The target is a bacterial dihydroxyacetone phosphatase.

Target sequence: MDLLRSKKGFICDMDGVIYHGERLLPGVKEFVEWLYAENKKFLFLTNASGKTPKELQVKLARMGLDVDESHFYTSALATANFIRTQAPGSSAYIIGAPGLFNALYEAGIMTNGVDPEYVVVGETNNYNYESILKAVHLVQNGAKLIGTNTDMTGPSESGIIPPAAR

Starting binder: RRYAIPPARDANGHPVTVILLFSDDDDDGDDRGPILLYDDEESFDPQAGFELANAVKSSDESYEVYN

The two are predicted to dock like this:
């Protein structure tokens, strides 16, 4: 318990730590209020690449917890920052939900369906055969494949990120 | 009562204290949500923290949970 007072930064997983389903876990509101009152640095992590930080802010607000959108870090943002660090200003062919497109756009990663440096695949309910075939073609022609929805942190240079290794 | 794992290091080599939370009120089981505690603001790195949190969640056999 005294351990928390001595720390300056807090990075928390969301599901199972902050909430379960649509209900805040016990003590979370008091903890977050303490983080703000003490000016601690904190960030909430999620592996869900389809939601933006603003959408997560709204979700928590519905549960009664007010957290500014700057305190969220999604797998889409992690992917975008990885590419920005490895190859600033590169281009990608993107399969995913709008949150992934927004993250890559904000990182300066341009969309490119012809000869991208990367093929980025995130969570979406709308995979289609033609998009998948195009992604395969681009990877075969040299694009690096990166996935956002895995138990692993960002991709290696090979771009293979199996959620369960098949 | 919360559980603590021995200190780990993030991708930048900075020591990070990792806490795994289990709740008796949940359906129990393997809901392990790490909380990463940083000693100073200079060590606070969202990308390195994201990578460490995911590694902890996927390598439950590598950690022995003690108080």
């Amino acid at each position: 318990m005294d351990l928390l007072r001595s720390k300056k930064g807090f990075i928390c997983d969301m599901d199972g730590v902050i909430y379960h389903g649509e209900r805040l876990l016990p003590g979370v509101k008091e903890f977050v209020e303490w983080l703000y009152a003490e000016n601690k640095k904190f960030l909430f992590l999620t592996n869900a690449s389809g939601k933006t930080p603003k959408e997560l802010q709204v979700k928590l607000a519905r549960m009664g917890l007010d957290v500014d959108e700057s305190h969220f870090y999604t797998s889409a943002l992690a992917t975008a920052n990885f590419i920005r660090t490895q190859a600033p200003g590169s281009s990608a062919y993107i399969i995913g939900a709008p949150g992934l497109f927004n993250a890559l756009y904000e990182a300066g990663i341009m969309t490119n369906g012809v000869d991208p440096e990367y093929v980025v695949v995130g969570e979406t309910n709308n995979y289609n055969y033609e998009s998948i075939l195009k992604a395969v073609h681009l990877v075969q022609n040299g694009a690096k494949l990166i996935g956002t929805n895995t138990d692993m942190t960002g991709p290696s240079e090979s771009g293979i990120i199996p959620p369960a290794a098949r | 009562r919360r559980y603590a794992i021995p200190p780990a290091r993030d991708a930048n080599g900075h020591p990070v204290t990792v806490i795994l939370l289990f709740s008796d009120d949940d359906d129990d089981g393997d809901d392990r949500g790490p909380i990463l505690l940083y000693d100073d603001e200079e060590s606070f790195d969202p990308q390195a923290g994201f990578e460490l949190a995911n590694a902890v969640k996927s390598s439950d056999e590598s950690y022995e949970v003690y108080n």

All structures and binding effects described here are computed, and none has been measured.

## Round 1: Y38L and F50E

In our computational screen, Y38L with F50E is predicted to weaken binding severely. In the starting design, Y38 in the binder's third strand forms backbone hydrogen bonds with target K8 and G9 and rests against G9 and I11. F50, in the binder's helix, lies against target L45, Y73, S75 and A78. The variant cannot be placed reliably on the target, so its contacts are unknown. A carboxylate probably suits the largely nonpolar patch under F50 poorly, but either mutation could be responsible. The starting design remains the parent.

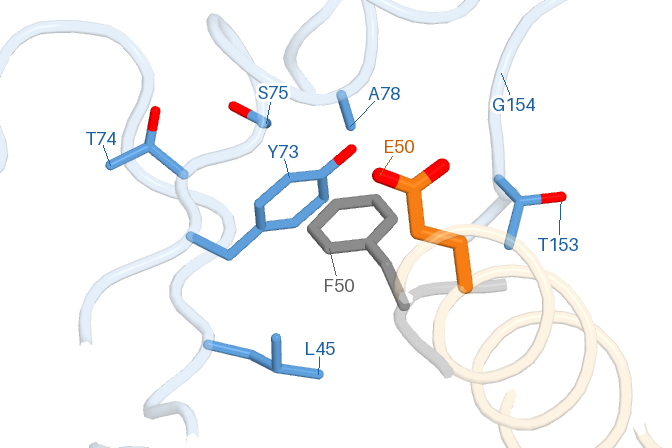
F50E, with the variant laid onto the earlier design's pose, showing the old side chain in gray, the new one in orange and target residues including L45, Y73, S75 and A78 in blue. Only one of the repeated predictions is pictured each time, with dashes for its possible hydrogen bonds; the discussion ignores those that don't recur across predictions.

## Round 2: F44M

With F44M included, the binder is predicted to track the parent closely. The loop residue F44 contacts target G9, F10, I11, K41 and F42, and methionine keeps all of these except F10. A flexible hydrophobic side chain appears able to stand in for the ring. The parent is unchanged.

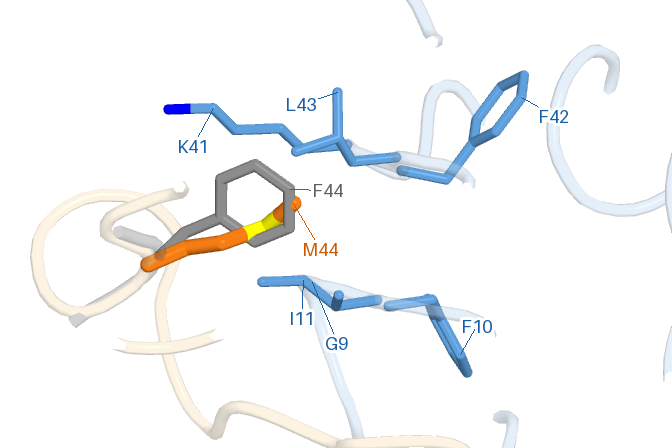
F44M with target G9, F10, I11, K41, F42 and L43.

## Round 3: G29D

With G29D, the binder is expected to bind more tightly. Neither residue at this loop position makes a lasting contact with the target. Elsewhere, binder R1 gains a hydrogen bond to the backbone of target G16, while binder D31 comes close to the like-charged target D15. Binder I35 and K57 lose their packing against target C12 and D13, respectively. These mixed changes do not clearly explain the gain. G29D is carried forward.

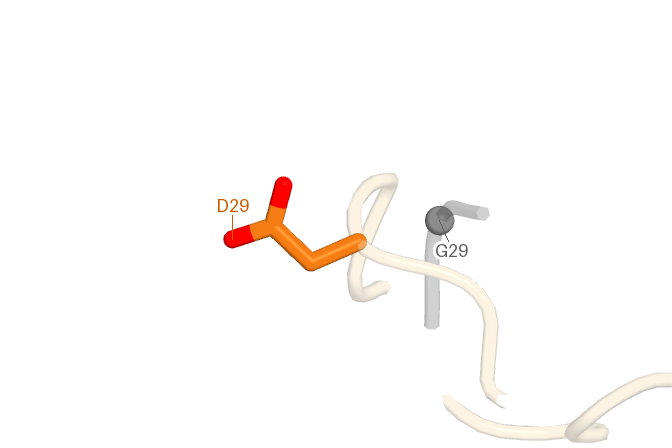
G29D, with the old binder laid onto the new pose and no target residue near enough to be drawn.

## Round 4: L37F and D39E

Together, L37F and D39E are predicted to weaken binding. L37, in the third strand, contacts target L3, L4, K7 and F10, and phenylalanine keeps all but L3. In the following loop, E39 preserves the salt bridge that D39 makes with target K7. Binder R1 and T17 lose their hydrogen bonds to target G16 and K7, respectively. The bulkier side chains may shift the binder slightly, although their effects cannot be separated. Neither is kept.

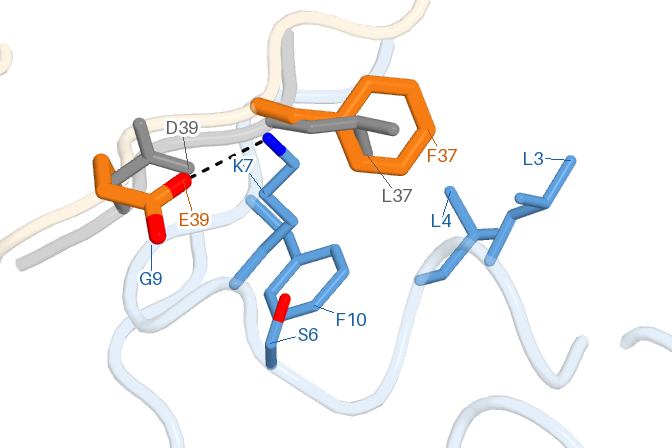
L37F and D39E with target residues including L3, L4, K7 and F10.

## Round 5: F50L and K57N

A binder carrying F50L and K57N is predicted to underperform the parent by a wide margin. L50 still reaches target L45 and Y73, but loses S75 and A78. Further along the helix, N57 only grazes target D13, with which K57 forms a salt bridge. Binder N54 also loses its hydrogen bond to target N47, and binder D31 moves away from target D15. Less nonpolar coverage and the missing charge pair could each loosen the helix. The parent stands.

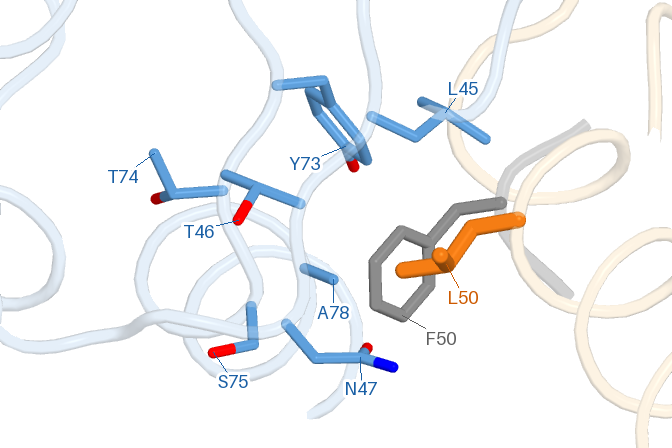
F50L with target residues including L45, Y73, S75 and A78.

## Round 6: L21I

With L21I, the binder is expected to bind less tightly. Both side chains at this position in the second strand rest on target V17. Binder I35 regains contact with target C12, while binder R1 loses its hydrogen bond to target G16. Branching next to the backbone may alter the local fit, but the direct contact does not account for the decline. L21 is retained.

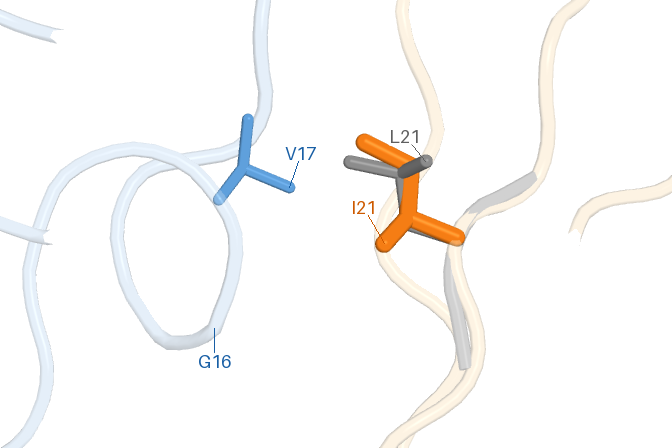
L21I with target G16 and V17.

## Round 7: Y38P and D60Q

Our screen predicts that Y38P with D60Q weakens binding severely. No reliable bound arrangement emerges for this variant. In the parent, the loop residue D60 has no persistent target contact, whereas Y38 pairs through its backbone with target K8 and G9. Proline lacks an amide hydrogen and fits strands poorly, making Y38P the likelier cause, though it is not tested alone. Both mutations are discarded.

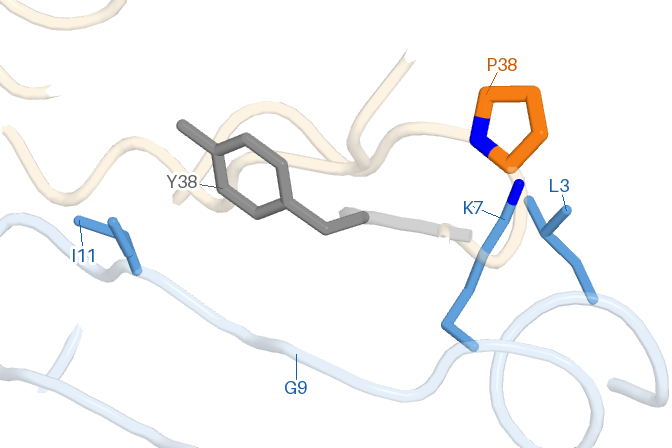
Y38P, with the variant laid onto the earlier design's pose, near target L3, K7, G9 and I11.

## Round 8: G33S

With G33S included, the binder is predicted to outbind the parent. G33, in the third strand, has only glancing contact with target D13 and V17. Serine forms a hydrogen bond to the backbone of target D15 and sits against G16. Binder D31 is no longer close to target D15, and binder L21 loses its packing on target V17. The new hydrogen bond and reduced charge repulsion may both contribute. G33S joins the parent.

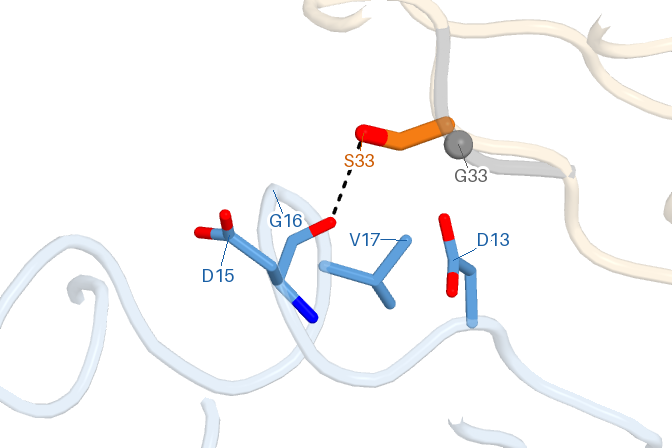
G33S with target D13, D15, G16 and V17.

## Round 9: N54D

With N54D, the binder is expected to bind less tightly. N54, in the helix, forms a hydrogen bond with target N47, whereas aspartate finds no stable partner. The two side chains are nearly the same size, which suggests that the neutral amide and its ability to donate a hydrogen bond matter here. N54 is retained.

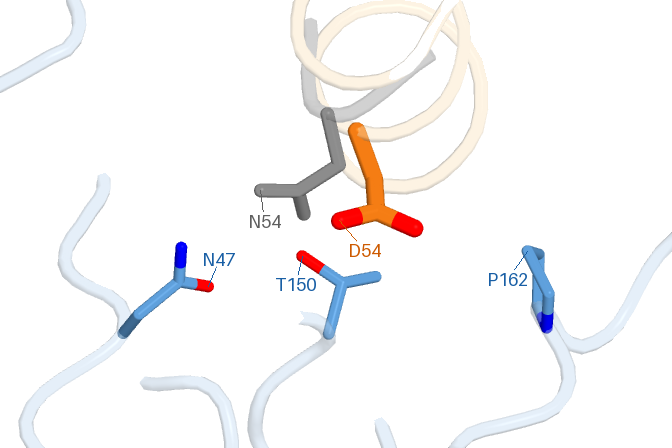
N54D with target N47, T150 and P162.

## Round 10: P34A

In our screen, P34A is predicted to strengthen binding. P34, in the third strand, lies against target D13 and shares a backbone hydrogen bond with it. Alanine gives up the packing but keeps that bond and adds another from its own backbone to D13. The likely reason is that replacing proline frees an amide hydrogen for donation. Binder K57 also regains packing against D13, while binder S33 loses it against target G16. P34A is carried forward.

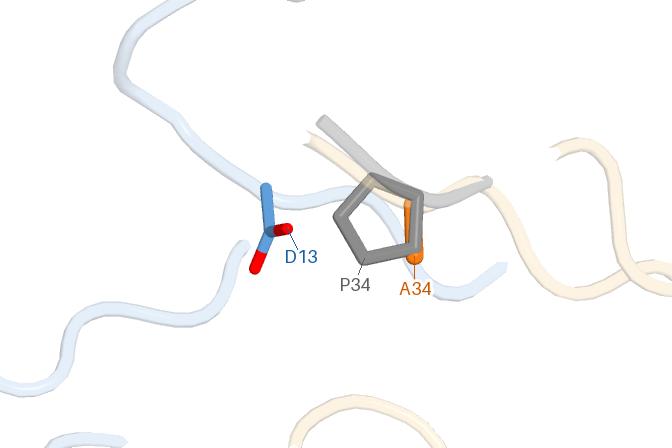
P34A with target D13.

## Round 11: D39S and N54S

A binder carrying D39S and N54S is predicted to fall far short of the parent. At position 39, the salt bridge to target K7 becomes a hydrogen bond from a neutral side chain. S54 does not maintain the bond to target N47, perhaps because it is too short. Round 9 suggests that losing this bond is costly by itself, but the share due to each serine is unknown. Neither is kept.

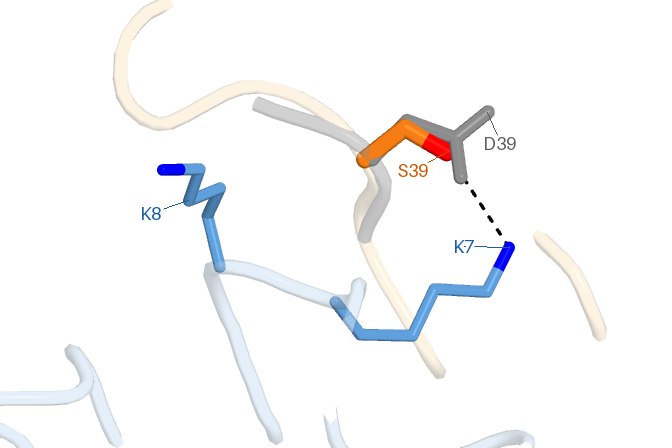
D39S with target K7 and K8.

## Round 12: A55R

With A55R, the binder is expected to bind about as tightly as the parent. A55, in the helix, has no lasting target contact, and the longer arginine reaches target G154 and P155. It makes no salt bridge there, and the added contact may only offset the cost of restraining a flexible side chain. A55 is retained.

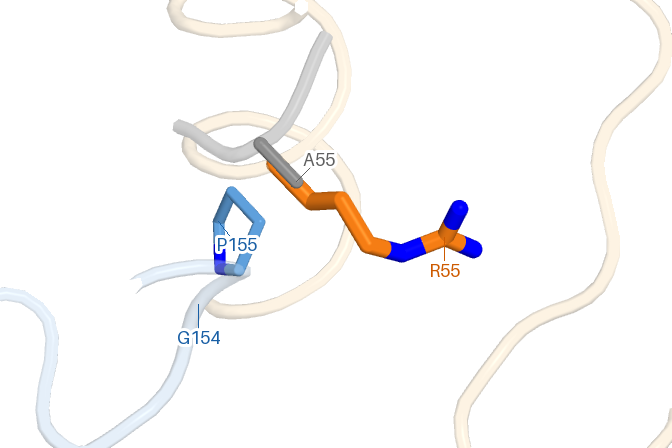
A55R with target G154 and P155.

## Round 13: P6V and L37K

Together, P6V and L37K are predicted to strengthen binding. Position 6, in the first strand, has no consistent target contact as either residue. K37 keeps its aliphatic stem against target K7 and F10 but lacks leucine's contacts with L3 and L4. Binder T17 also loses its hydrogen bond to target K7. The contacts do not explain the improvement, and neither mutation can be credited alone. Both enter the parent.

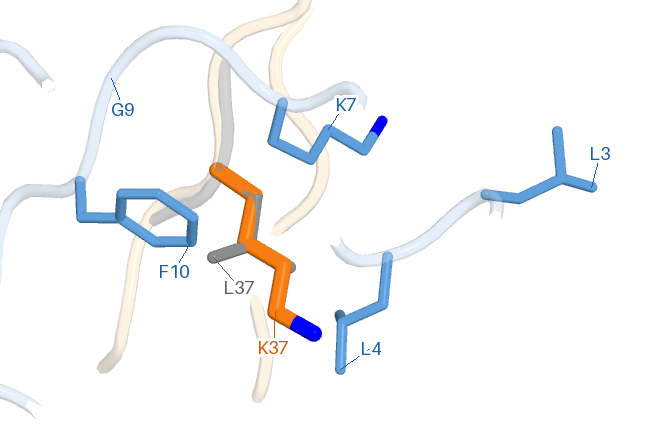
L37K with target residues including L3, L4, K7 and F10.

## Round 14: R1F and K57E

With R1F and K57E included, the binder is predicted to underperform the parent severely. The model cannot settle on a dependable complex. Phenylalanine lacks the side-chain donors with which R1 can bond to the backbone of target G16. K57E replaces the salt-bridge partner of target D13 with a like charge. Repulsion is a plausible cause, consistent with round 5, although K57 is never changed alone. The parent stands.

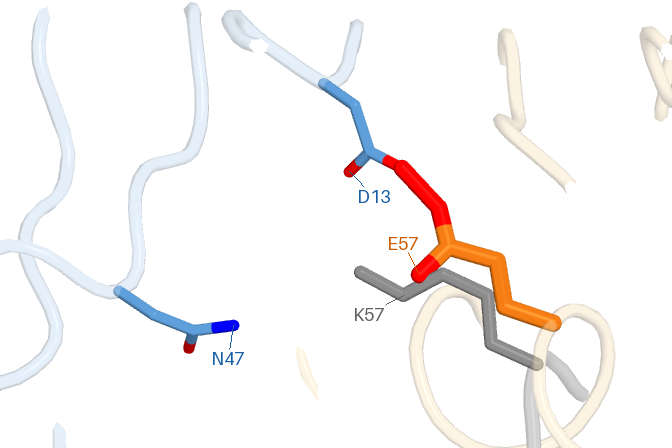
K57E with target D13 and N47.

## Round 15: S33E

With S33E, the binder is expected to bind about as tightly as the parent. Glutamate loses serine's hydrogen bond to the backbone of target D15 and instead lies against D13, G16 and V17. Broader contact may compensate, even beside acidic target residues. The gain in round 8 may therefore reflect replacing glycine more than any specific bond. S33 is retained.

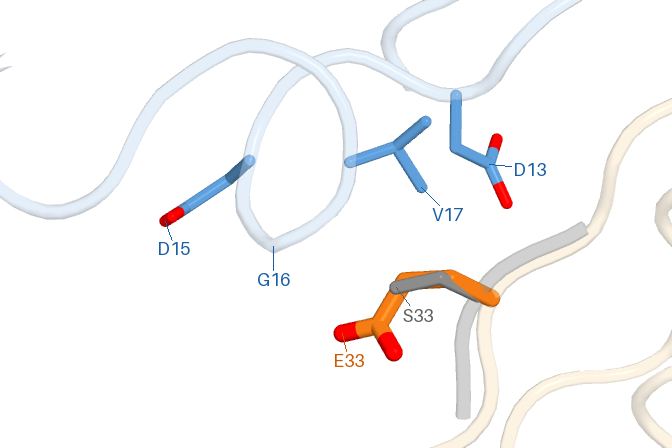
S33E with target D13, D15, G16 and V17.

## Round 16: L21F

Our screen predicts that L21F leaves binding essentially unchanged. In the parent, L21 only brushes target G16 and V17, whereas phenylalanine rests on V17. Binder S33 trades its hydrogen bond to target D15 for packing against D13 and G16, and binder I35 regains target C12. These changes appear to balance, and as in round 6, contact with V17 is a poor guide to the outcome. L21 is retained.

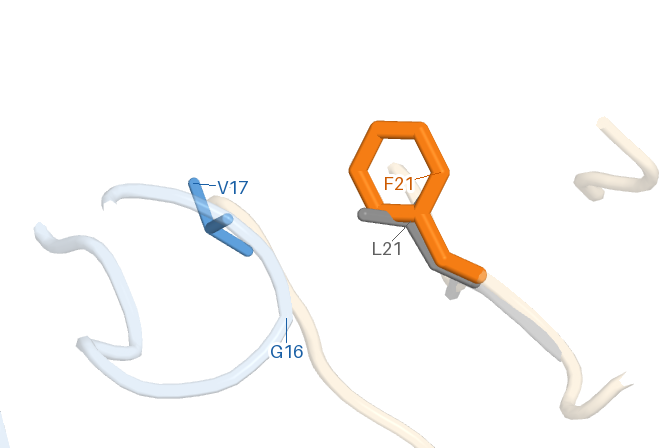
L21F with target G16 and V17.

## Resulting design

The best design comes from round 13 and carries P6V, G29D, G33S, P34A and L37K. It is predicted to bind far more strongly than the starting design, and its interface is modelled with confidence.

Final binder: RRYAIVPARDANGHPVTVILLFSDDDDDDDDRSAILKYDDEESFDPQAGFELANAVKSSDESYEVYN

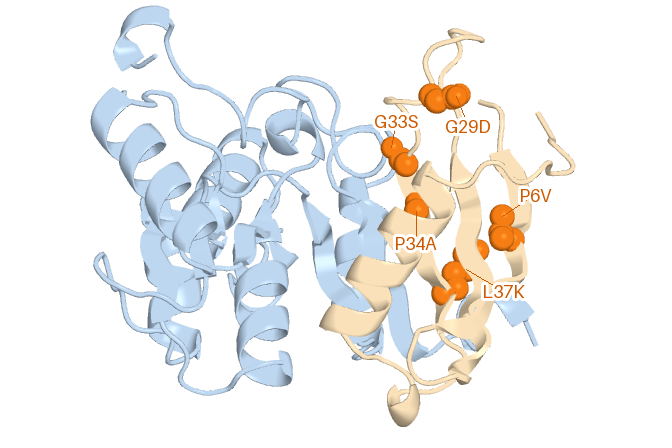
The whole final complex, with the target in pale blue, the binder in pale orange and side chains that differ from the start as orange spheres.

## What the target favors

The predictions favor a binder strand that pairs with the target's backbone, through A34 to target D13, L36 to target I11, and Y38 to target K8 and G9. Alanine is preferred to proline at position 34, and serine or glutamate to glycine at position 33. Position 37 accepts lysine, at least alongside P6V.

Nonpolar side chains cover the adjoining surface. Binder Y38 and F44 lie over target G9 and I11, with methionine tolerated at 44. Binder P46 and Q47 meet target Y73, and F50 spans target L45, Y73, S75 and A78. Around these, the predictions favor an acidic residue at binder position 39 for target K7, asparagine at 54 for target N47, and lysine at 57 for target D13.

L21I and N54D are each disfavored alone. Proline at 38, a smaller or charged residue at 50, and loss of the charges at 39 or 57 also appear best avoided, although that evidence comes from paired mutations. Added contact at positions 21 and 55 brings no predicted benefit.